The target was the molybdopterin synthase sulfur carrier subunit from Pseudomonadota.

Target sequence: MVKILFFGDLVDTLGMASDEIELQPDVTDVERLLFVLSRRGEMWKKMLLGNPKLSVTVNKQFAEKSSAVKDGDEIALVGFAVA

Starting nanobody, numbered sequentially along the chain: QVQLVETGGGLVQPGGSLRLSCTASGFTFSSYDMHWVRQAPGKGLEWLSGIIVRLGIGFYADSVKGRFTISRDNAKNTLYLQMNSLQPDDTAVYFCAKQEPTGRRYGYRYWGQGTQVTVSS

Predicted structure:
């Protein structure tokens, strides 16, 4: 299981502040995690795949798309914009 | 009653630096995410930077990344924005904002009156 936290405008646009998901065996990095989440809908795809302003942390450290994810990790997805 | 007061603005030459302060009262400052935004003349609001309590780190818009640094001093209930390498396009009224934390109602609910920053030769 990984815990996912949403910050900034993502909370309003995605409709949740947190989630907890079980990692499938092939979801081993941030890029694959974002892809899995993006399949939830068009807004998810736009904000997670089409947003160059998205920042990601793994266990409170800045992460890149290639950064590893594993069971027990805390992933924060951070998107800020002024409405 | 929530109050935010921005100070530290002024006139500065291109390439110069300013440090903005935002003094907070009426809430438990250390428990809330805080942000800096600005409004240039005739323009809408632009988000610049935010600091997330849970993560303990600052986030920046691309337009200011590398030039601006957000910080906070919880003992003084004060949020800071260090602004370096200022350019004419940074001319604006600068506001600090308190992030609302709960439910599905997120966004910047409280603003100070702002502090003017003018970058001009």
């Amino acid at each position: 299981m990984v815990k996912i936290l949403f910050f900034g405008d993502l909370v309003d646009t995605l409709g949740m502040a947190s989630d907890e998901i079980e990692l499938q065996p092939d979801v081993t990095d941030v890029e694959r995690l974002l892809f899995v989440l993006s399949r939830r809908g068009e807004m998810w795809k736009k904000m997670l795949l089409g947003n160059p302003k998205l920042s990601v942390t793994v266990n409170k450290q800045f992460a890149e798309k290639s950064s590893a994810v594993k069971d027990g990790d805390e992933i924060a997805l951070v998107g800020f914009a002024v409405a | 009653q929530v109050q935010l007061v921005e100070t530290g603005g002024g006139l500065v030459q291109p390439g110069g630096s300013l440090r903005l302060s935002c003094t907070a009262s009426g809430f438990t400052f250390s428990s809330y995410d805080m942000h800096w935004v600005r409004q240039a003349p005739g323009k809408g609001l632009e988000w610049l930077s935010g600091i997330i309590v849970r993560l303990g780190i600052g986030f920046y818009a691309d337009s200011v990344k590398g030039r601006f640094t957000i910080s906070r001093d919880n003992a003084k209930n004060t949020l800071y924005l260090q602004m370096n390498s200022l350019q004419p396009d940074d001319t604006a009224v600068y506001f600090c904002a308190k992030q609302e934390p709960t439910g599905r109602r997120y966004g910047y609910r409280y603003w100070g009156q702002g502090t003017q920053v003018t970058v001009s030769s």

All structures and outcomes here were computed rather than measured, so read every effect on binding as a prediction.

## Round 1: L55E and Y106V

Binder L55, in CDR2, rested against target F7 and A76, while Y106, in CDR3, lay against target D12. When L55E and Y106V were applied, binding was predicted to weaken sharply. The variant could not be placed reliably on the target. A carboxylate probably suited the nonpolar patch poorly, though losing the tyrosine may also have mattered. The starting sequence remained the working design.

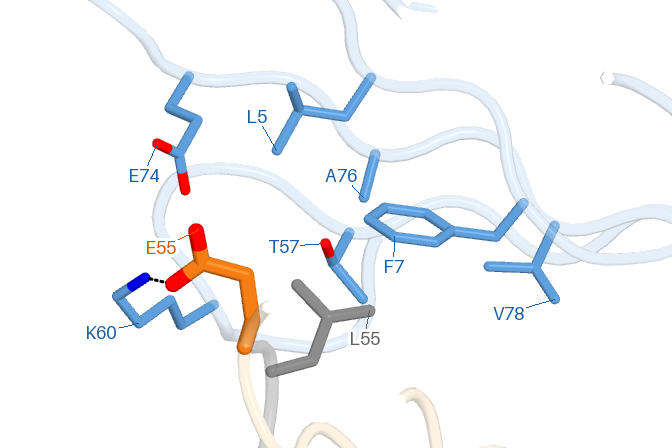
L55E is shown with the old side chain in gray, the new one in orange, and target residues, including F7, E74 and A76, in blue. The close-ups each come from a single predicted structure, whose polar contacts are dashed; the description keeps to bonds found in a majority of the models.

## Round 2: G58K

Binder G58, in CDR2, only grazed target F62. With G58K, the modelled binder gripped the target worse, and the substitution was dropped. Its binding position was uncertain, but a long, charged side chain may have been hard to accommodate where there had been none.

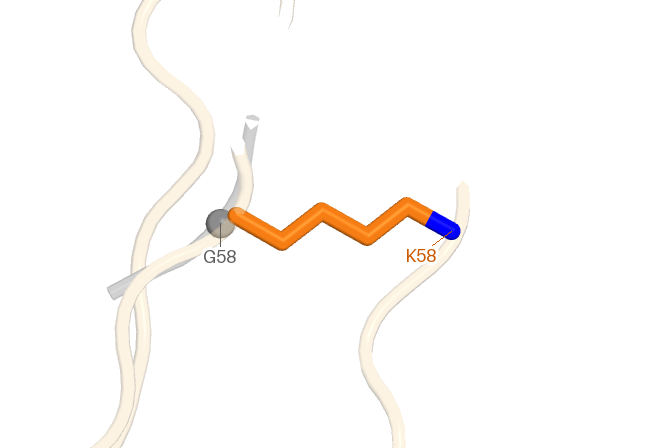
G58K is shown with no target residue near enough to draw.

## Round 3: Y106W and G107D

In the binder's CDR3, Y106 touched target D12, and G107 had no lasting target contact. With Y106W and G107D, the predicted association seemed to hold. The tryptophan merely brushed target D9 and A81, and the aspartate found no steady partner. This stretch apparently tolerated change without profiting from it, and neither substitution was kept.

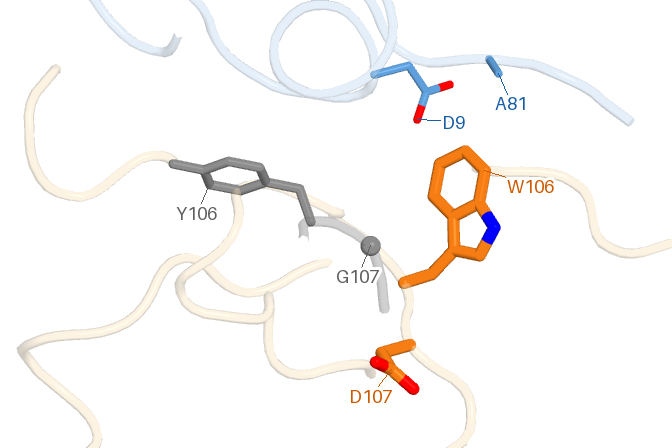
Y106W and G107D are shown near target D9 and A81, with the old binder laid onto the new pose.

## Round 4: R54K

Binder R54, in CDR2, lay across target L5 and F7 and formed a salt bridge with E74, despite the nearby positive charge of target K3. The R54K variant was seemingly a weaker binder when modelled, and was set aside. No dependable arrangement emerged. Since lysine preserved the charge, arginine's reach or its broad guanidinium group probably mattered.

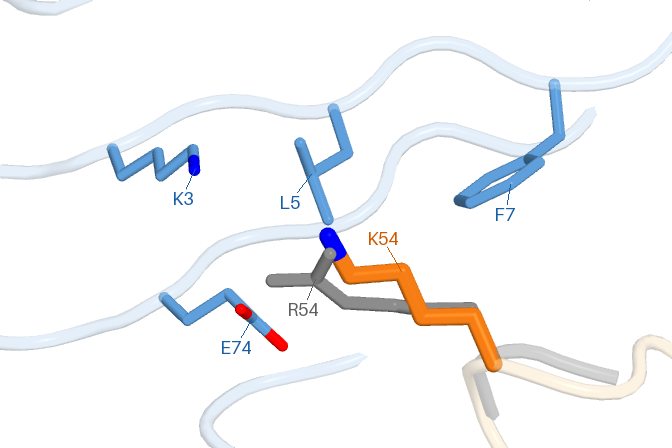
R54K is shown beside target K3, L5, F7 and E74.

## Round 5: R54T and R104Q

R54T replaced the binder arginine that met target L5, F7 and E74, and R104Q replaced a CDR3 arginine that skimmed target D12. The variant was predicted to bind far less tightly than the working design, which stayed unchanged. Its contacts were unresolved. Threonine was probably too short to fill arginine's place and had no charge to offer, but R104Q may have shared the blame.

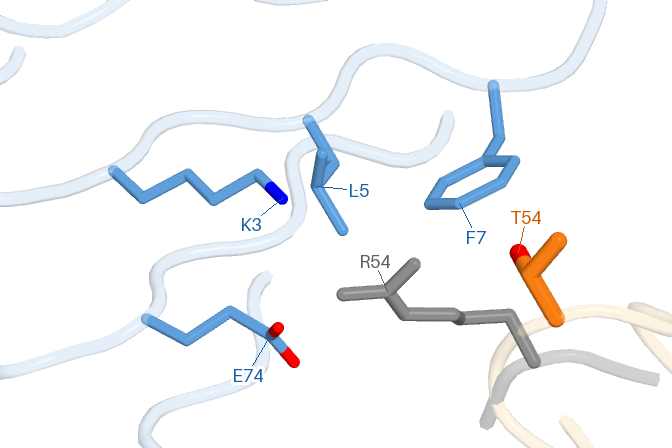
R54T is shown with target K3, L5, F7 and E74.

## Round 6: H35I and I52S

Binder H35, in CDR1, touched target F80, and I52, in CDR2, nestled among target F7, V78 and F80. When H35I and I52S were applied, computed binding weakened greatly, and both were discarded. The complex had no trustworthy geometry. A small, polar serine plausibly left the hydrophobic cluster underfilled, although its effect could not be separated from that of H35I.

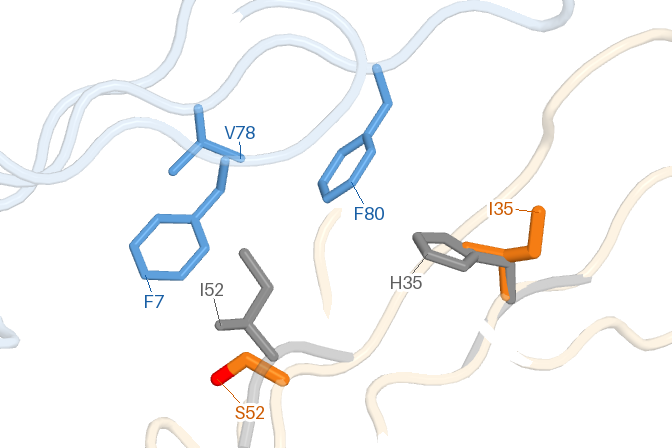
I52S and H35I are shown near target F7, V78 and F80, with the variant laid onto the earlier design's pose.

## Round 7: L55Y

L55Y put an aromatic ring where the binder's leucine met target F7 and A76. With it, the predicted grip was much worse, so leucine stayed. The variant settled into no clear position. Alongside the glutamate variant, this suggested a site suited to a nonpolar side chain of moderate size.

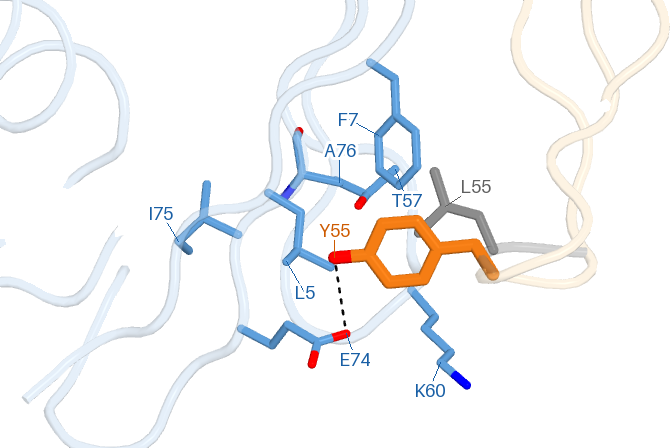
L55Y is shown among target residues including F7, K60, E74 and A76.

## Round 8: I52M and Y106H

Binder I52 contacted target F7, V78 and F80, while Y106 contacted target D12. With I52M and Y106H, the modelled association seemed to deteriorate severely, and the pair was rejected. New contacts could not be assigned. Methionine is hydrophobic but flexible and unbranched, so shape may have mattered at position 52, although the histidine could also have contributed.

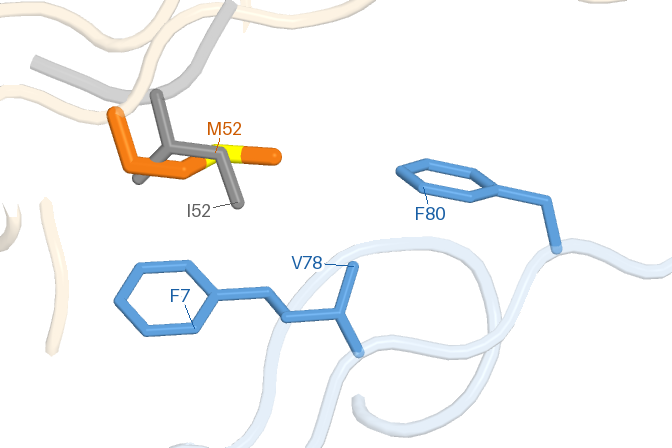
I52M is shown against target F7, V78 and F80.

## Round 9: I57L

Binder I57, in CDR2, leaned on target F62. Modelled in complex, the I57L variant appeared to be a much stronger binder and became the working design. Leucine kept the contact with target F62 and also reached target T57. Moving the branch one carbon farther from the backbone probably improved the fit without changing size or charge.

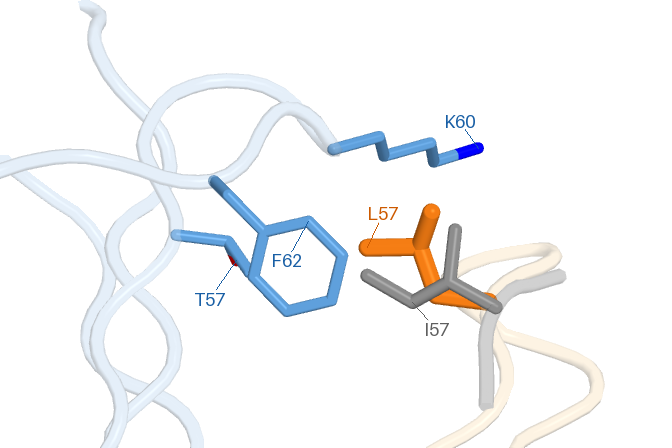
I57L is shown with target T57, K60 and F62.

## Round 10: R54A and Y108L

Binder R54 still engaged target L5, F7 and E74, now with both target K3 and K60 nearby. Y108, in CDR3, had no consistent target contact. The variant carrying R54A and Y108L was predicted to bind less tightly than the working design and was not kept. Alanine touched only target F7, and the leucine gained no steady contact. The lost salt bridge and packing were the likeliest cause.

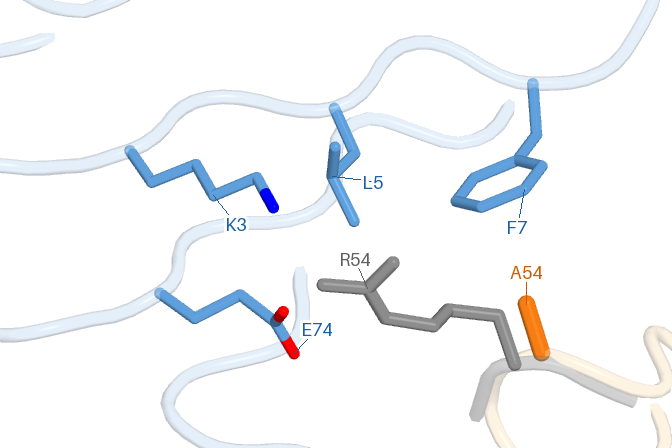
R54A is shown near target K3, L5, F7 and E74.

## Round 11: R54A

This round changed only binder R54, the partner of target L5, F7 and E74. When R54A was applied alone, binding was again expected to weaken, and arginine was retained. Once more, only the contact with target F7 survived, so Y108L was not needed to explain the previous loss. Arginine's interactions apparently outweighed any repulsion from the target's lysines.

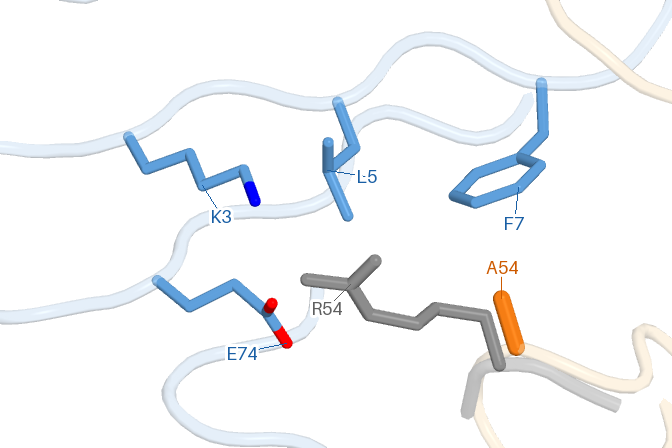
The single substitution R54A is shown with target K3, L5, F7 and E74.

## Round 12: G58A and G107A

Binder G58 lightly touched target F62, and G107 had no regular partner on the target. With G58A and G107A, the binder gripped better in the prediction, and both entered the working design. The contacts at these positions were unchanged and did not explain the gain. Alanine restricts the backbone more than glycine and adds far less bulk than the lysine tried at 58, so either substitution might have steadied its loop.

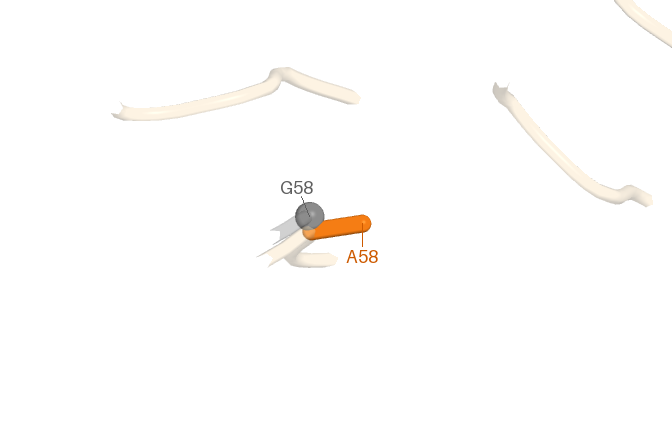
G58A is shown without target residues, as none lay close enough.

## Round 13: L57I

L57I restored isoleucine where the binder's leucine contacted target T57 and F62. With it, the computed association seemed to deteriorate sharply, so leucine stayed. Isoleucine touched target K60 and F62 but missed T57. Elsewhere, binder R105 stopped packing against target D12, and binder R54 no longer lay near K60. The result mirrored round 9 and suggested that branching here affected how the wider interface sat.

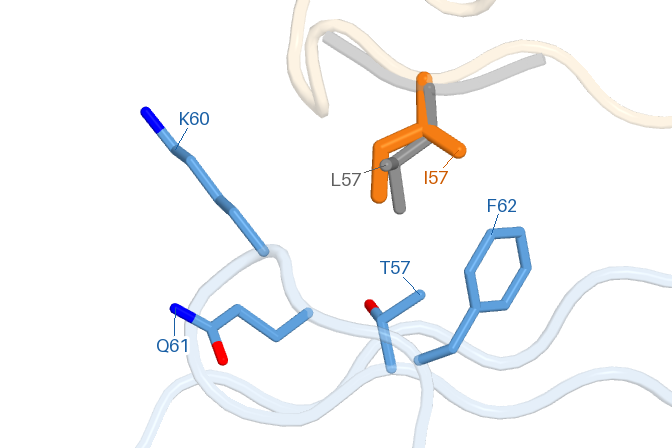
L57I is shown beside target T57, K60, Q61 and F62.

## Round 14: R54Q

R54Q placed a neutral, polar side chain where the binder's arginine met target L5, F7 and E74. The modelled variant was seemingly a weaker binder and was dropped. Like alanine, glutamine retained only target F7. Its amide apparently could not stand in for the charged group that paired with E74.

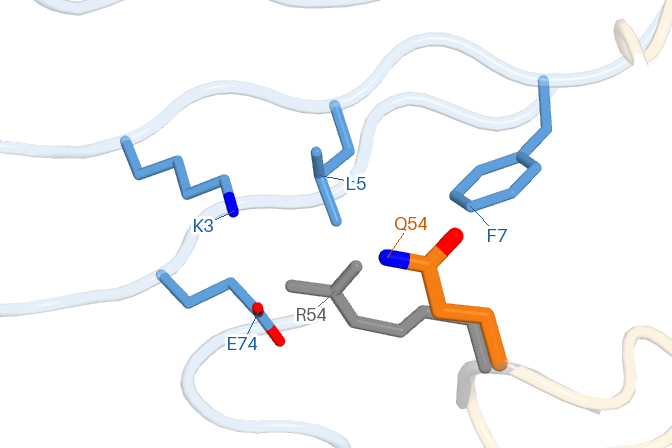
R54Q is shown with target K3, L5, F7 and E74.

## Round 15: R105F

Binder R105, in CDR3, lay against target D12 and formed a salt bridge with it. The R105F variant was predicted to bind about as tightly as the working design and was not adopted. A backbone hydrogen bond to target D12 replaced the earlier contacts. Either that bond compensated, or this salt bridge contributed less than the one made by binder R54.

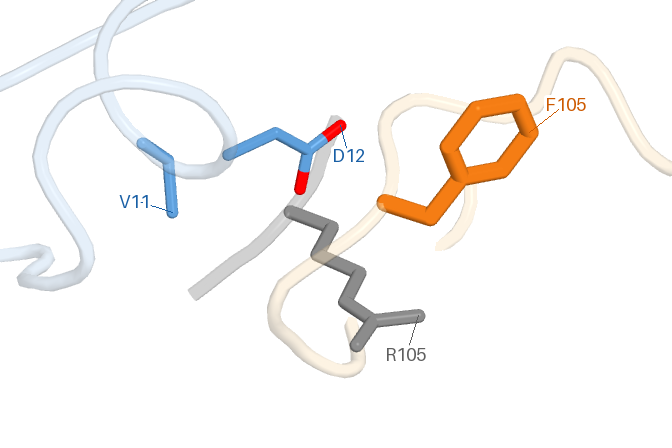
R105F is shown near target V11 and D12.

## Round 16: L57Y

Binder L57 sat against target T57 and F62. When L57Y was applied, predicted binding weakened greatly, and leucine was kept. No reliable placement was found. Tyrosine's rigid ring and hydroxyl probably fitted poorly at a site that distinguished even leucine from isoleucine.

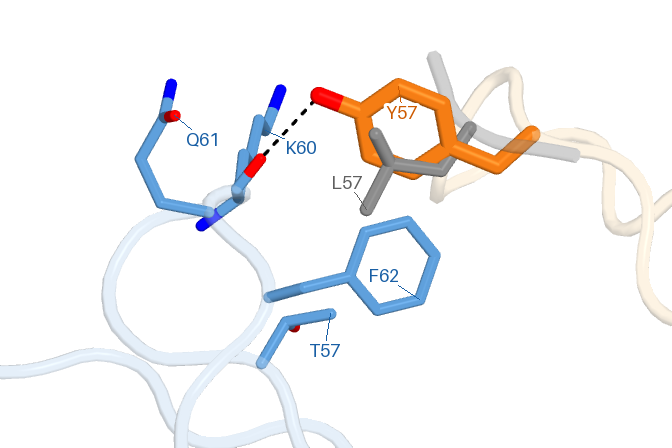
L57Y is shown with target T57, K60, Q61 and F62.

## Round 17: Q99A and Y108I

In the binder's CDR3, Q99 had no persistent target contact, while Y108 now grazed target F80 and V82. With Q99A and Y108I, the modelled binder gripped the target better, and both were carried forward. Isoleucine packed against target F80, whereas alanine remained without a partner.

Elsewhere, binder G103 gained a hydrogen bond between its backbone and that of target A17, and binder Y106 gained packing against target F7 and V11. Binder R105 lost its packing against target D12. The smaller side chains may have let CDR3 settle differently, but neither substitution could be credited alone.

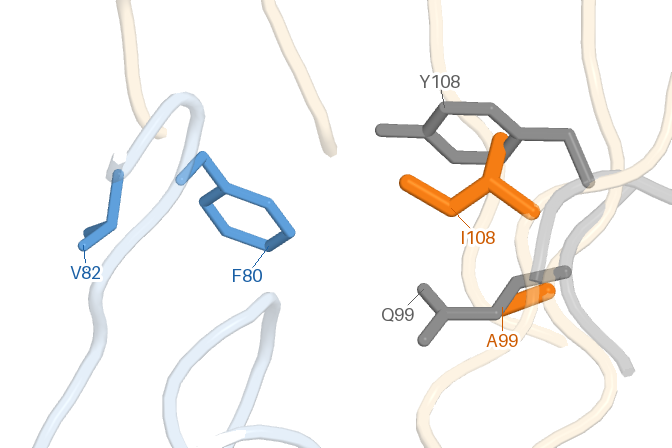
Y108I and Q99A are shown with target F80 and V82.

## Round 18: R54Q and R104G

Binder R54 engaged target L5, F7 and E74, while R104 brushed target V11, D12 and G15. The variant with R54Q and R104G appeared to be a far weaker binder in the model and was rejected. Glutamine kept the packing but lost the salt bridge, and glycine still skimmed target V11 and D12. Binder G103 lost its bond to target A17, and binder Y106 lost its packing against target F7. The drop exceeded that for R54Q alone, perhaps because glycine loosened CDR3, although the working design had also changed in between.

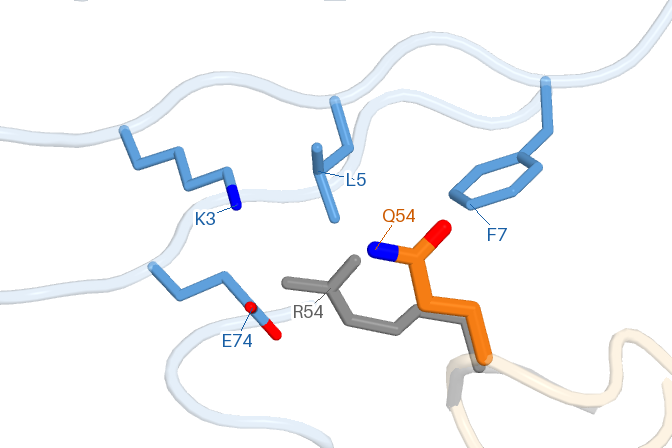
R54Q is shown beside target K3, L5, F7 and E74.

## The final design

The best design overall came from round 17 and carried I57L, G58A, Q99A, G107A and Y108I. It was predicted to bind far better than the starting nanobody.

Final sequence: QVQLVETGGGLVQPGGSLRLSCTASGFTFSSYDMHWVRQAPGKGLEWLSGIIVRLGLAFYADSVKGRFTISRDNAKNTLYLQMNSLQPDDTAVYFCAKAEPTGRRYAIRYWGQGTQVTVSS

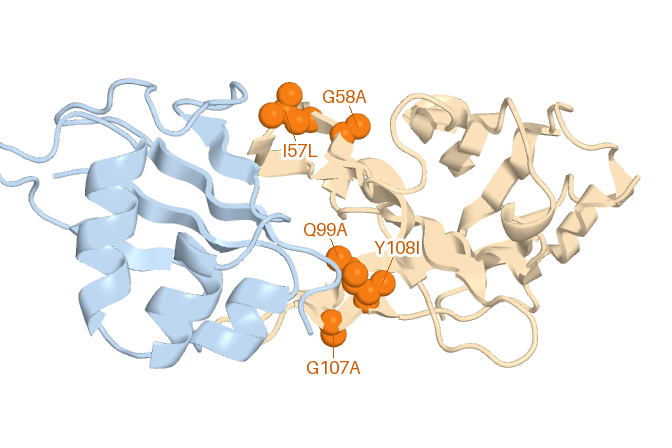
The final complex is shown with the target in pale blue, the binder in pale orange, and side chains that differ from the start as orange spheres.

## What the predictions favored

The predictions favored closely fitted nonpolar side chains over target F7, F62, A76, V78 and F80, largely supplied by CDR2. Binder I52 met target F7, V78 and F80, L55 met target F7 and A76, and L57 met target F62. Leucine was the best residue tried at 55 and 57, while the case for isoleucine at 52 rested on paired substitutions.

Around that core, binder H35 and W47 flanked target F80, and binder F59 covered target S55, F62 and V78. Binder D62, in the framework, formed a salt bridge with target K53. None of these positions was tested alone. Among the charged residues tested, the clearest preference was for arginine at binder position 54, where it could both lie across target L5 and F7 and pair with E74.

In CDR3, the favored design placed I108 against target F80 and bonded the G103 backbone to target A17. Its Y106 lay against target F7, G8, V11 and F80 and made a backbone hydrogen bond to D12. Alanines at binder positions 58, 99 and 107 accompanied predicted gains with little or no target contact, though always as part of a pair.

The predictions argued against replacing binder R54, even with lysine, and against tyrosine at 55 or 57, isoleucine at 57 and lysine at 58. Less directly, they also disfavored polar or charged residues at 52 and 55. On this surface, side chain shape seemed to count for more than added bulk.